Interviewer: The target is damage-inducible protein YebG from Gammaproteobacteria.

Target sequence: MAVETRYVVMRKGVEVETFMDKKAADEYDKMLDMADNLAEMFQHAPVELSEALQEELSIYLAQNREEVLIALQAKKPKPINKVKADNKAKKVEDLDTNKKASDAA

Starting minibinder: STYRVRISAPSPDLMRIEVTLLRPREPQVTTRIDASPEAILRLYRRGPRGFREAGLSPEEARIVHRAMARFVRENGFEPRRGYQVEFIVRDDN

Backbone model:
């Protein structure tokens, strides 16, 4: 008797995403919980947002929460994953105030 | 035969098991057990017989027990409300 397992993430009784890996499903479910918390915040905002925009923004912020936390600390964001500290010409001190090394990808 | 078993926890006191015989050219028939997690655990501990006594056919009960064994091994017996676990069980019977 062969058994295949799927983890189906649910939101408001609707199937949202399916995973074959439990850890992936757990992480996605936790991200959606964070998005739900953010959507609650938006309901109190002094800005008119449609439900669709609230949901999309909430998911975006939850997926990028590390960058959000950096922004909330009023620190200059560093492109941690975009800059490969290749070779010896490192982005030492001269790059700590880099406003956006767009050409450094 | 191929079966789909879905195990979920719609609320803290409710566990749901749905077993469906997947037939390519016929309507699919689903049998459902809704019970507390404690009641489901009691049925599970009795082997396939427990699920037969809950109203499943002998084949459904064997399939569900196999899926529950995998569920318990991978998830423990604390059902998560954020997702359901689906098993596709192939049986040559």
């Amino acid at each position: 008797m062969a058994v295949e397992t799927r983890y189906v993430v649910m939101r408001k009784g609707v199937e949202v995403e399916t995973f074959m890996d439990k850890k992936a499903a757990d992480e996605y479910d936790k991200m959606l919980d964070m998005a739900d918390n953010l959507a609650e915040m938006f309901q109190h905002a002094p800005v008119e947002l449609s439900e669709a925009l609230q949901e999309e923004l909430s998911i975006y912020l939850a997926q990028n929460r590390e960058e959000v936390l950096i922004a909330l600390q009023a620190k200059k964001p560093k492109p941690i994953n975009k800059v490969k500290a290749d070779n010896k010409a490192k982005k030492v001190e001269d790059l700590d105030t880099n406003k956006k090394a767009s050409d450094a990808a | 035969s191929t079966y789909r078993v879905r195990i979920s926890a719609p609320s803290p006191d409710l566990m749901r098991i749905e077993v469906t015989l997947l037939r390519p050219r016929e309507p699919q028939v689903t049998t459902r057990i809704d019970a507390s997690p404690e009641a489901i655990l009691r049925l599970y501990r009795r082997g396939p017989r427990g699920f037969r006594e809950a109203g499943l056919s002998p084949e459904e009960a064997r399939i569900v027990h196999r899926a529950m064994a995998r569920f318990v091994r991978e998830n423990g017996f604390e059902p998560r409300r954020g997702y359901q676990v689906e098993f596709i069980v192939r049986d040559d019977n």

All structures and binding effects here are computed, and only experiments could confirm them.

What does Y83H do in the binder's fourth strand?

Designer: It is predicted to diminish binding. Tyrosine rests against target Y7, V9, A25 and D26 and hydrogen-bonds to D26, while the histidine variant cannot be placed reliably. A smaller, more polar ring may suit this partly nonpolar patch poorly. The starting design remains the baseline.

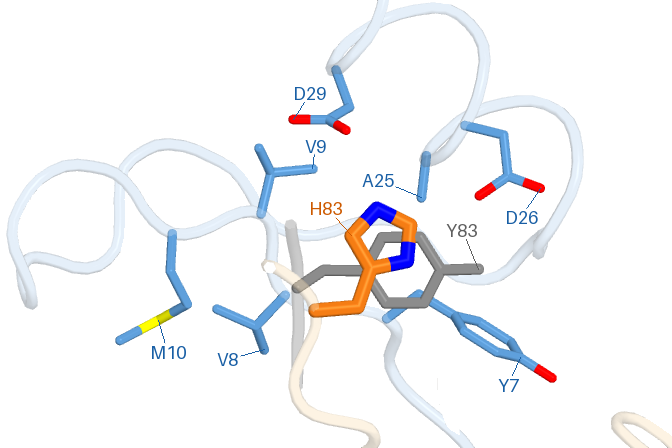
Binder Y83H, with the old side chain gray, the new one orange, and target residues including Y7, V9, A25 and D26 blue. Dashes in these pictures mark polar contacts in a single prediction; the text counts only contacts that most of the models share.

Interviewer: What about F87Y, along the same strand?

Designer: Computed binding goes down, so phenylalanine stays. It lies against target V3 and T5, and with tyrosine there is no dependable model of the complex. The added hydroxyl may lack room or a polar partner.

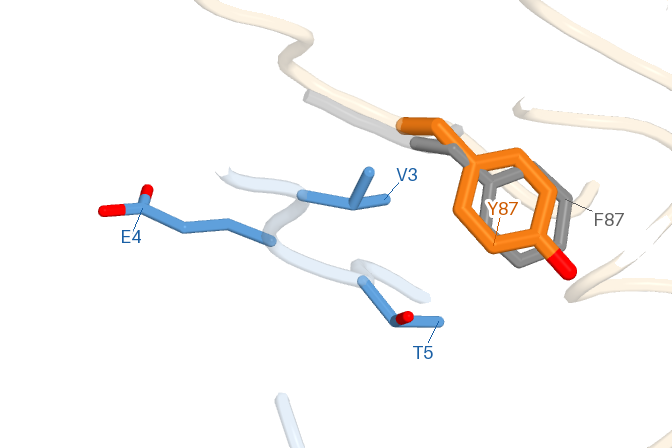
Binder F87Y beside target V3, E4 and T5.

Interviewer: And Y83I?

Designer: That is computed to be favorable and becomes the baseline. Isoleucine keeps contact with target Y7, A25 and D26, adds D29, and gives up V9 and the hydrogen bond. Elsewhere, some contacts with target M1, V3 and V8 drop away. Taken with histidine, this suggests that nonpolar fit matters more here than a ring or hydrogen bond.

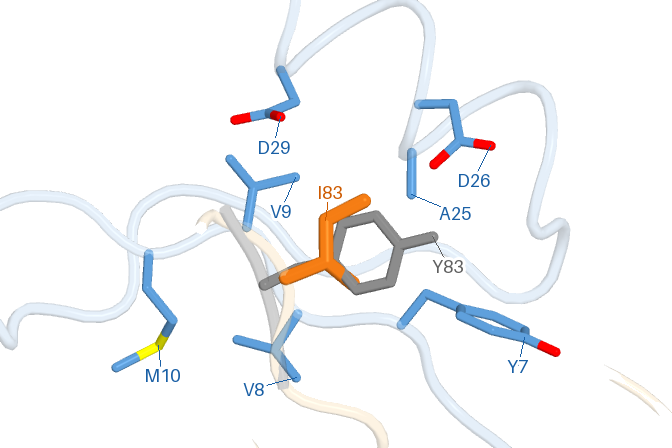
Binder Y83I among target residues including Y7, A25, D26 and D29.

Interviewer: How does R80H fare in the loop before that strand?

Designer: Predicted binding is essentially unchanged, and arginine stays. It forms a salt bridge with target D26 but sits near the positive K30, whereas histidine hydrogen-bonds to target D29. Losing an attraction and a repulsion together may even out.

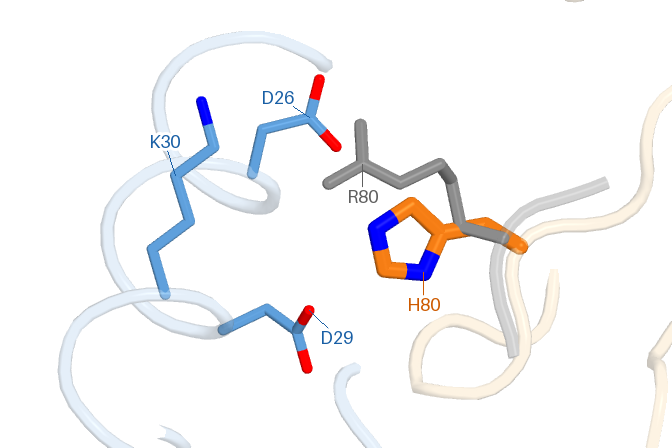
Binder R80H near target D26, D29 and K30.

Interviewer: What happens with G82I, in the same loop?

Designer: It is expected to hurt badly and is dropped. Glycine makes a backbone hydrogen bond with target M10, while isoleucine leaves the binding arrangement uncertain. A side chain that branches so near the backbone may not fit the loop's shape.

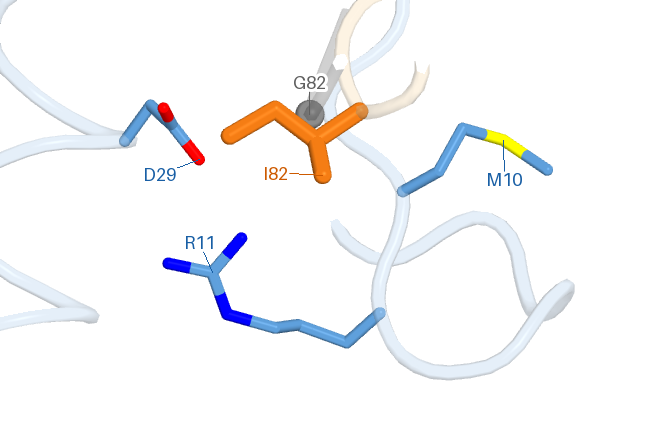
Binder G82I near target M10, R11 and D29.

Interviewer: And G82N?

Designer: Computed binding goes up, and N82 joins the baseline. The backbone bond to target M10 persists, while binder I63 and R66 gain contacts with target M1, and R66 with V3. Asparagine tolerates backbone shapes often adopted by glycine, which may explain why it fits, though no new local contact explains the gain.

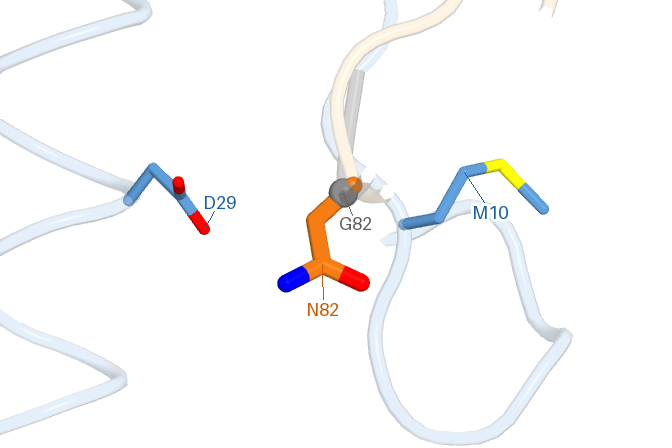
Binder G82N near target M10 and D29, with the old binder laid onto the new pose.

Interviewer: What does R66V do in the binder's third helix?

Designer: It is predicted to boost binding and is carried forward. Arginine touches target M1 and V3 and hydrogen-bonds to the M1 backbone; valine keeps only the nonpolar contact with M1. The contacts alone don't explain this, but a compact side chain may cost less to hold still than a flexible, charged one.

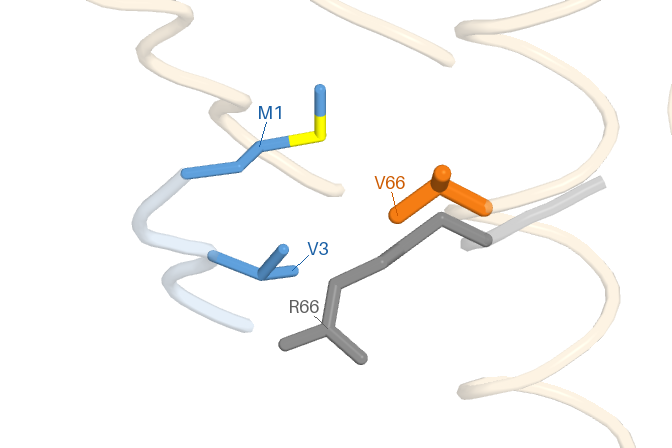
Binder R66V beside target M1 and V3.

Interviewer: Back in the fourth strand, what about V89I?

Designer: The substitution is computed to be neutral, so valine stays. Both residues nestle against target M1 and V3, so the extra carbon reaches no new partner. Binder I63 also loses touch with target M1.

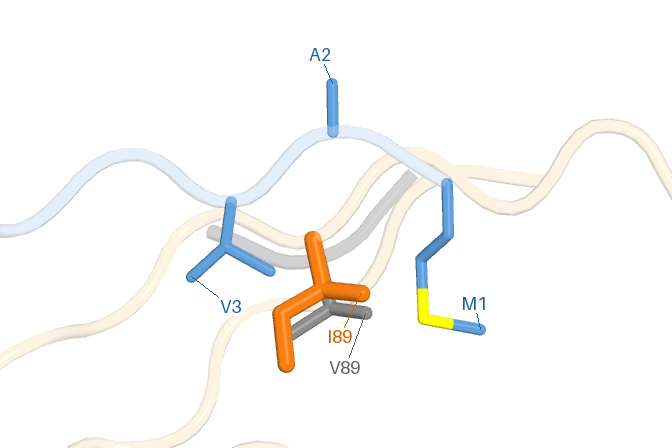
Binder V89I beside target M1, A2 and V3.

Interviewer: And its neighbor, R90Y?

Designer: Computed binding holds about level, and the baseline stands. Tyrosine preserves the backbone bond to target A2 and adds packing against A2 and E4, plus a hydrogen bond to E4. Losses elsewhere may offset this: binder I63 leaves target M1, and binder R80 loses a salt bridge with target D29.

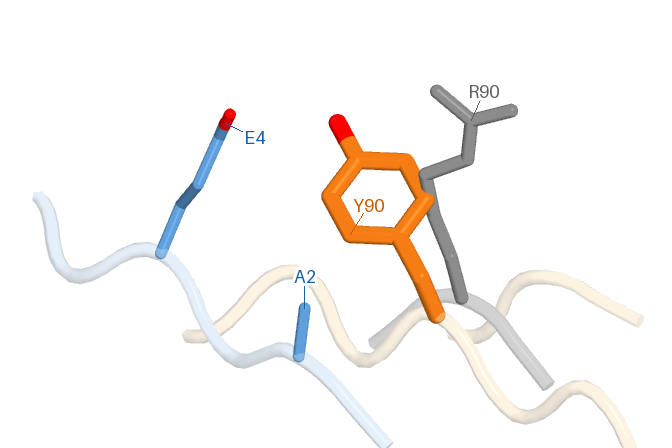
Binder R90Y beside target A2 and E4.

Interviewer: How does the trial of P79I go, in the binder's loop?

Designer: It is expected to help, and I79 enters the baseline. Neither residue touches the target consistently, so the effect is probably indirect, perhaps from freeing a backbone that proline restricts. Binder N75 gains a hydrogen bond to target Y7, and binder R80 trades its salt bridge with target D26 for packing against D26 and K30.

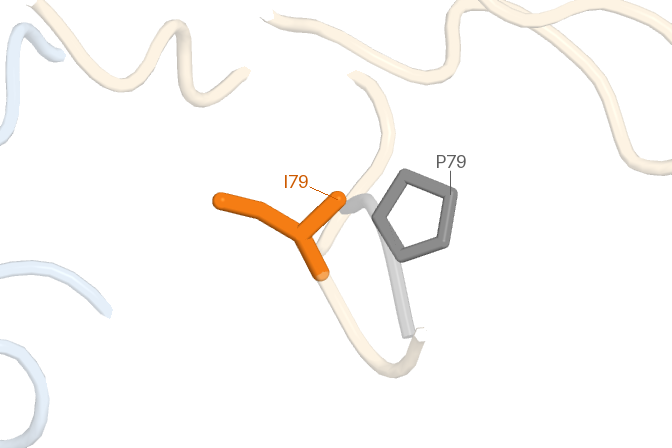
Binder P79I, with the old binder laid onto the new pose and no target residue close enough to draw.

Interviewer: What about V85Y, in the fourth strand?

Designer: That is computed to be unfavorable, so valine remains. Either residue touches target Y7, but the larger ring may displace its neighbors. Binder N75 loses its bond to target Y7, binder R80 its salt bridge to target D33, and binder I83 its contact with target D26. New contacts with target T5 and R6 apparently don't compensate.

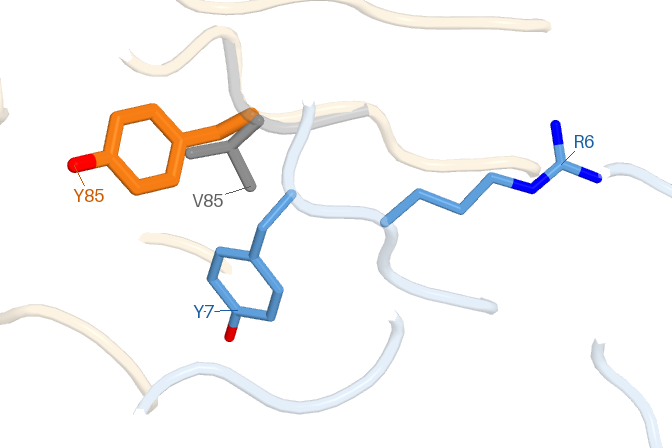
Binder V85Y near target R6 and Y7, with the old binder laid onto the new pose.

Interviewer: And E86A, one position along?

Designer: It is predicted to make little difference and isn't kept. Alanine loses the salt bridge to target R6 but retains the backbone hydrogen bond with it. That suggests the charge pair contributes little, as is common where water competes for both partners.

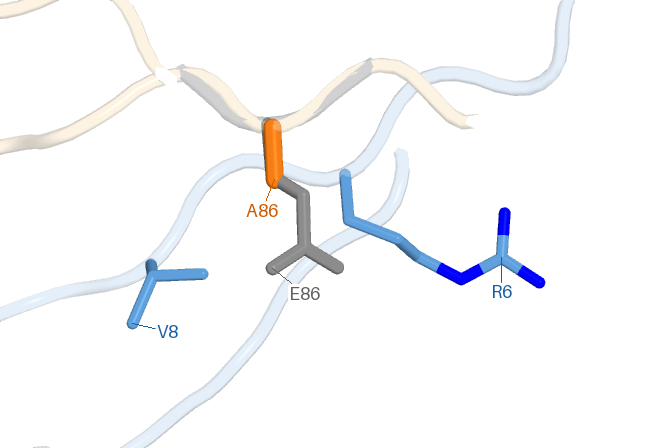
Binder E86A beside target R6 and V8.

Interviewer: Returning to the loop, what does N82F do?

Designer: Computed binding goes down sharply, and asparagine stays. Phenylalanine keeps the backbone bond to target M10 and reaches R11. However, binder N75 loses its bond to target Y7, and binder R80 swaps its packing against target D26 and K30 for a D26 salt bridge. As with isoleucine, a bulky hydrophobic group here may distort the loop.

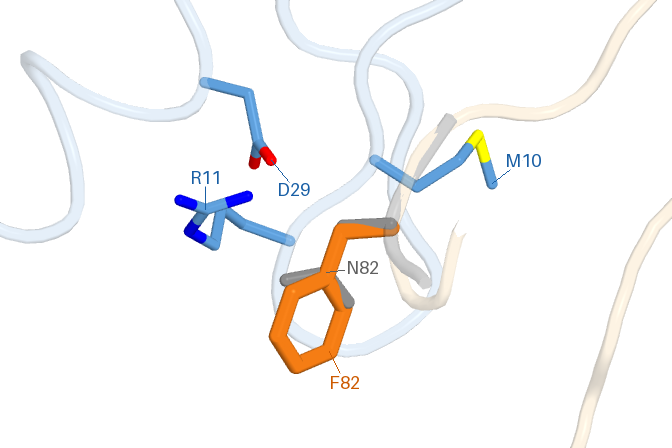
Binder N82F near target M10, R11 and D29.

Interviewer: How about Q84V, in the fourth strand?

Designer: It is expected neither to help nor to hurt, leaving the baseline as it is. Like glutamine, valine bonds through its backbone to target V8 and leans on M10. Next door, binder I83 exchanges contact with target D26 for V9.

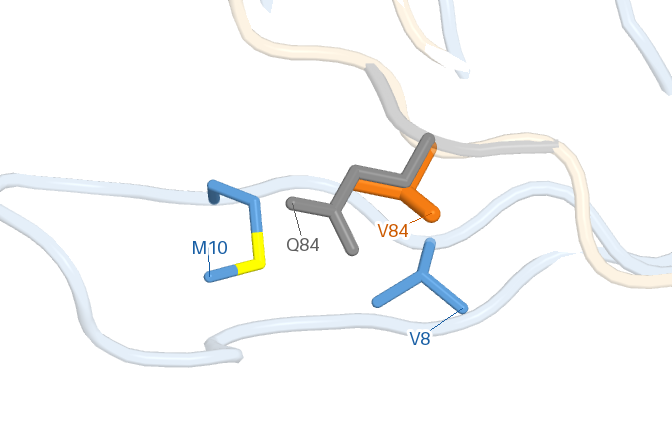
Binder Q84V beside target V8 and M10.

Interviewer: What comes of E78D, in the binder's loop?

Designer: Predicted binding stays much the same, so glutamate remains. It has no lasting target contact, whereas the aspartate variant gains a backbone-mediated hydrogen bond with target K22 and brings binder N82 against target R11. Neither addition seems to count for much.

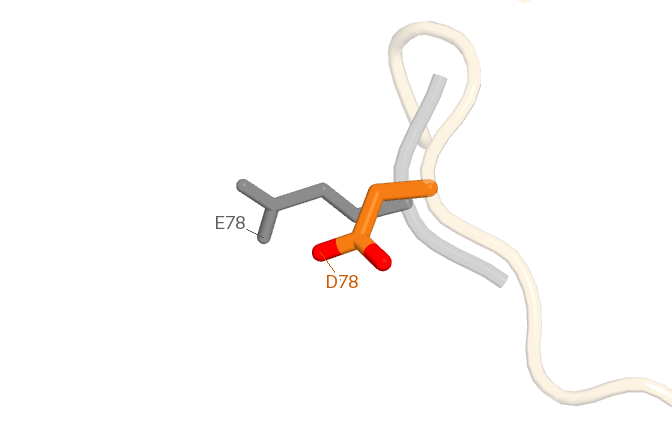
Binder E78D, with no target residue near enough to be shown.

Interviewer: And N75D, in the third helix?

Designer: This is computed to be neutral and isn't adopted. Asparagine already hydrogen-bonds to target Y7 and touches K22. Aspartate keeps both and adds packing with Y7, plus a salt bridge and a backbone-mediated bond with K22. The cost of stripping water from a charged group may cancel those gains.

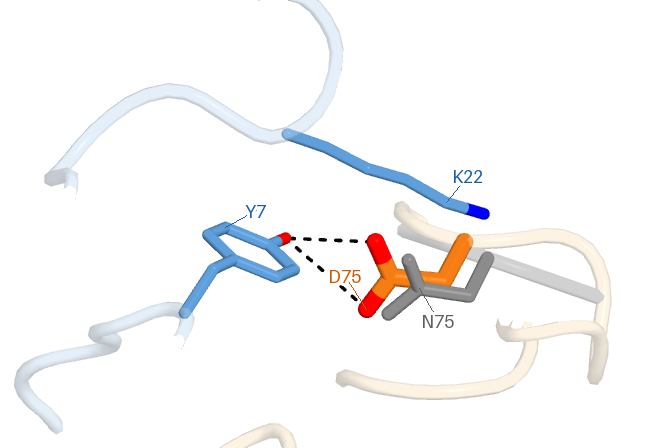
Binder N75D beside target Y7 and K22.

Interviewer: What does Q84M do in the strand?

Designer: Computed binding hardly moves, and glutamine stays. Methionine retains the backbone bond to target V8 and the contact with M10, and also lies against V8. With glutamine, valine and methionine faring alike, the backbone probably does most of the work.

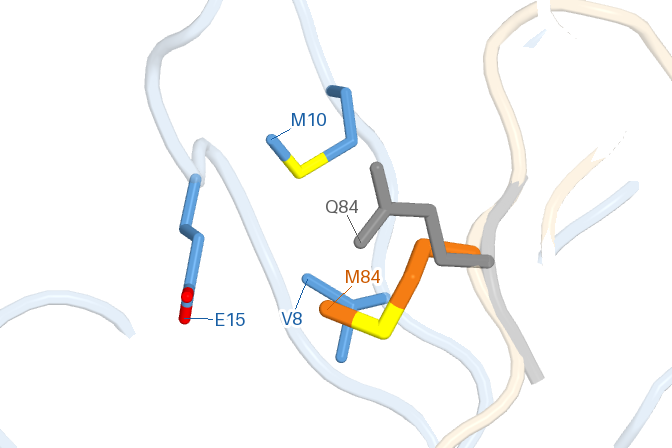
Binder Q84M near target V8, M10 and E15.

Interviewer: And R70H, in the third helix?

Designer: No clear change in binding is predicted, so arginine stays. Histidine keeps the contact with target V3 but loses the hydrogen bond to T5, which suggests that bond is dispensable.

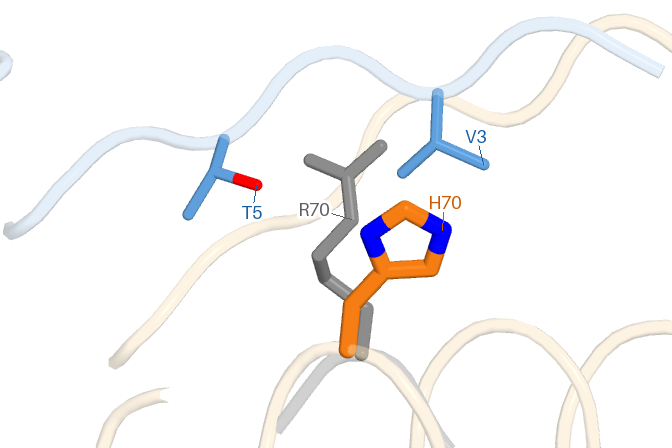
Binder R70H beside target V3 and T5.

Interviewer: Which design ranks best overall?

Designer: The one carrying R66V, P79I, G82N and Y83I. It is predicted to bind far better than the start, with a confidently modelled interface.

Its sequence is: STYRVRISAPSPDLMRIEVTLLRPREPQVTTRIDASPEAILRLYRRGPRGFREAGLSPEEARIVHVAMARFVRENGFEIRRNIQVEFIVRDDN

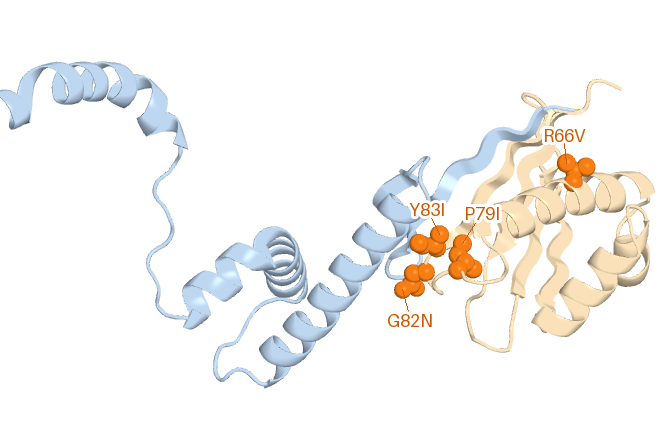
The whole final complex, with the target pale blue, the binder pale orange, and the R66V, P79I, G82N and Y83I side chains as orange spheres.

Interviewer: What does this target want from a binder?

Designer: The predictions favor a strand paired with the target's own, with binder positions 82, 84, 86, 88 and 90 making backbone bonds to target M10, V8, R6, E4 and A2, respectively. The side chains tried at 84, 86 and 90 matter little.

Between those positions, they favor nonpolar side chains of the right size: binder I83 between target Y7 and the helix bearing A25, binder V85 on target Y7, binder F87 on target V3 and T5, and valine or isoleucine at 89 on target M1 and V3. Around the strand, the binder does better with compact valine at 66, isoleucine in place of proline at 79, and asparagine at 82. Binder N75 and R80 supply polar contacts along the target's strand and helix.

Above all, the predictions argue against bulky hydrophobic residues at binder position 82, and also against histidine at 83 and tyrosine at 85 or 87. Extra hydrogen bonds or salt bridges do not reliably raise computed binding; nonpolar fit and a suitably shaped loop appear to matter more.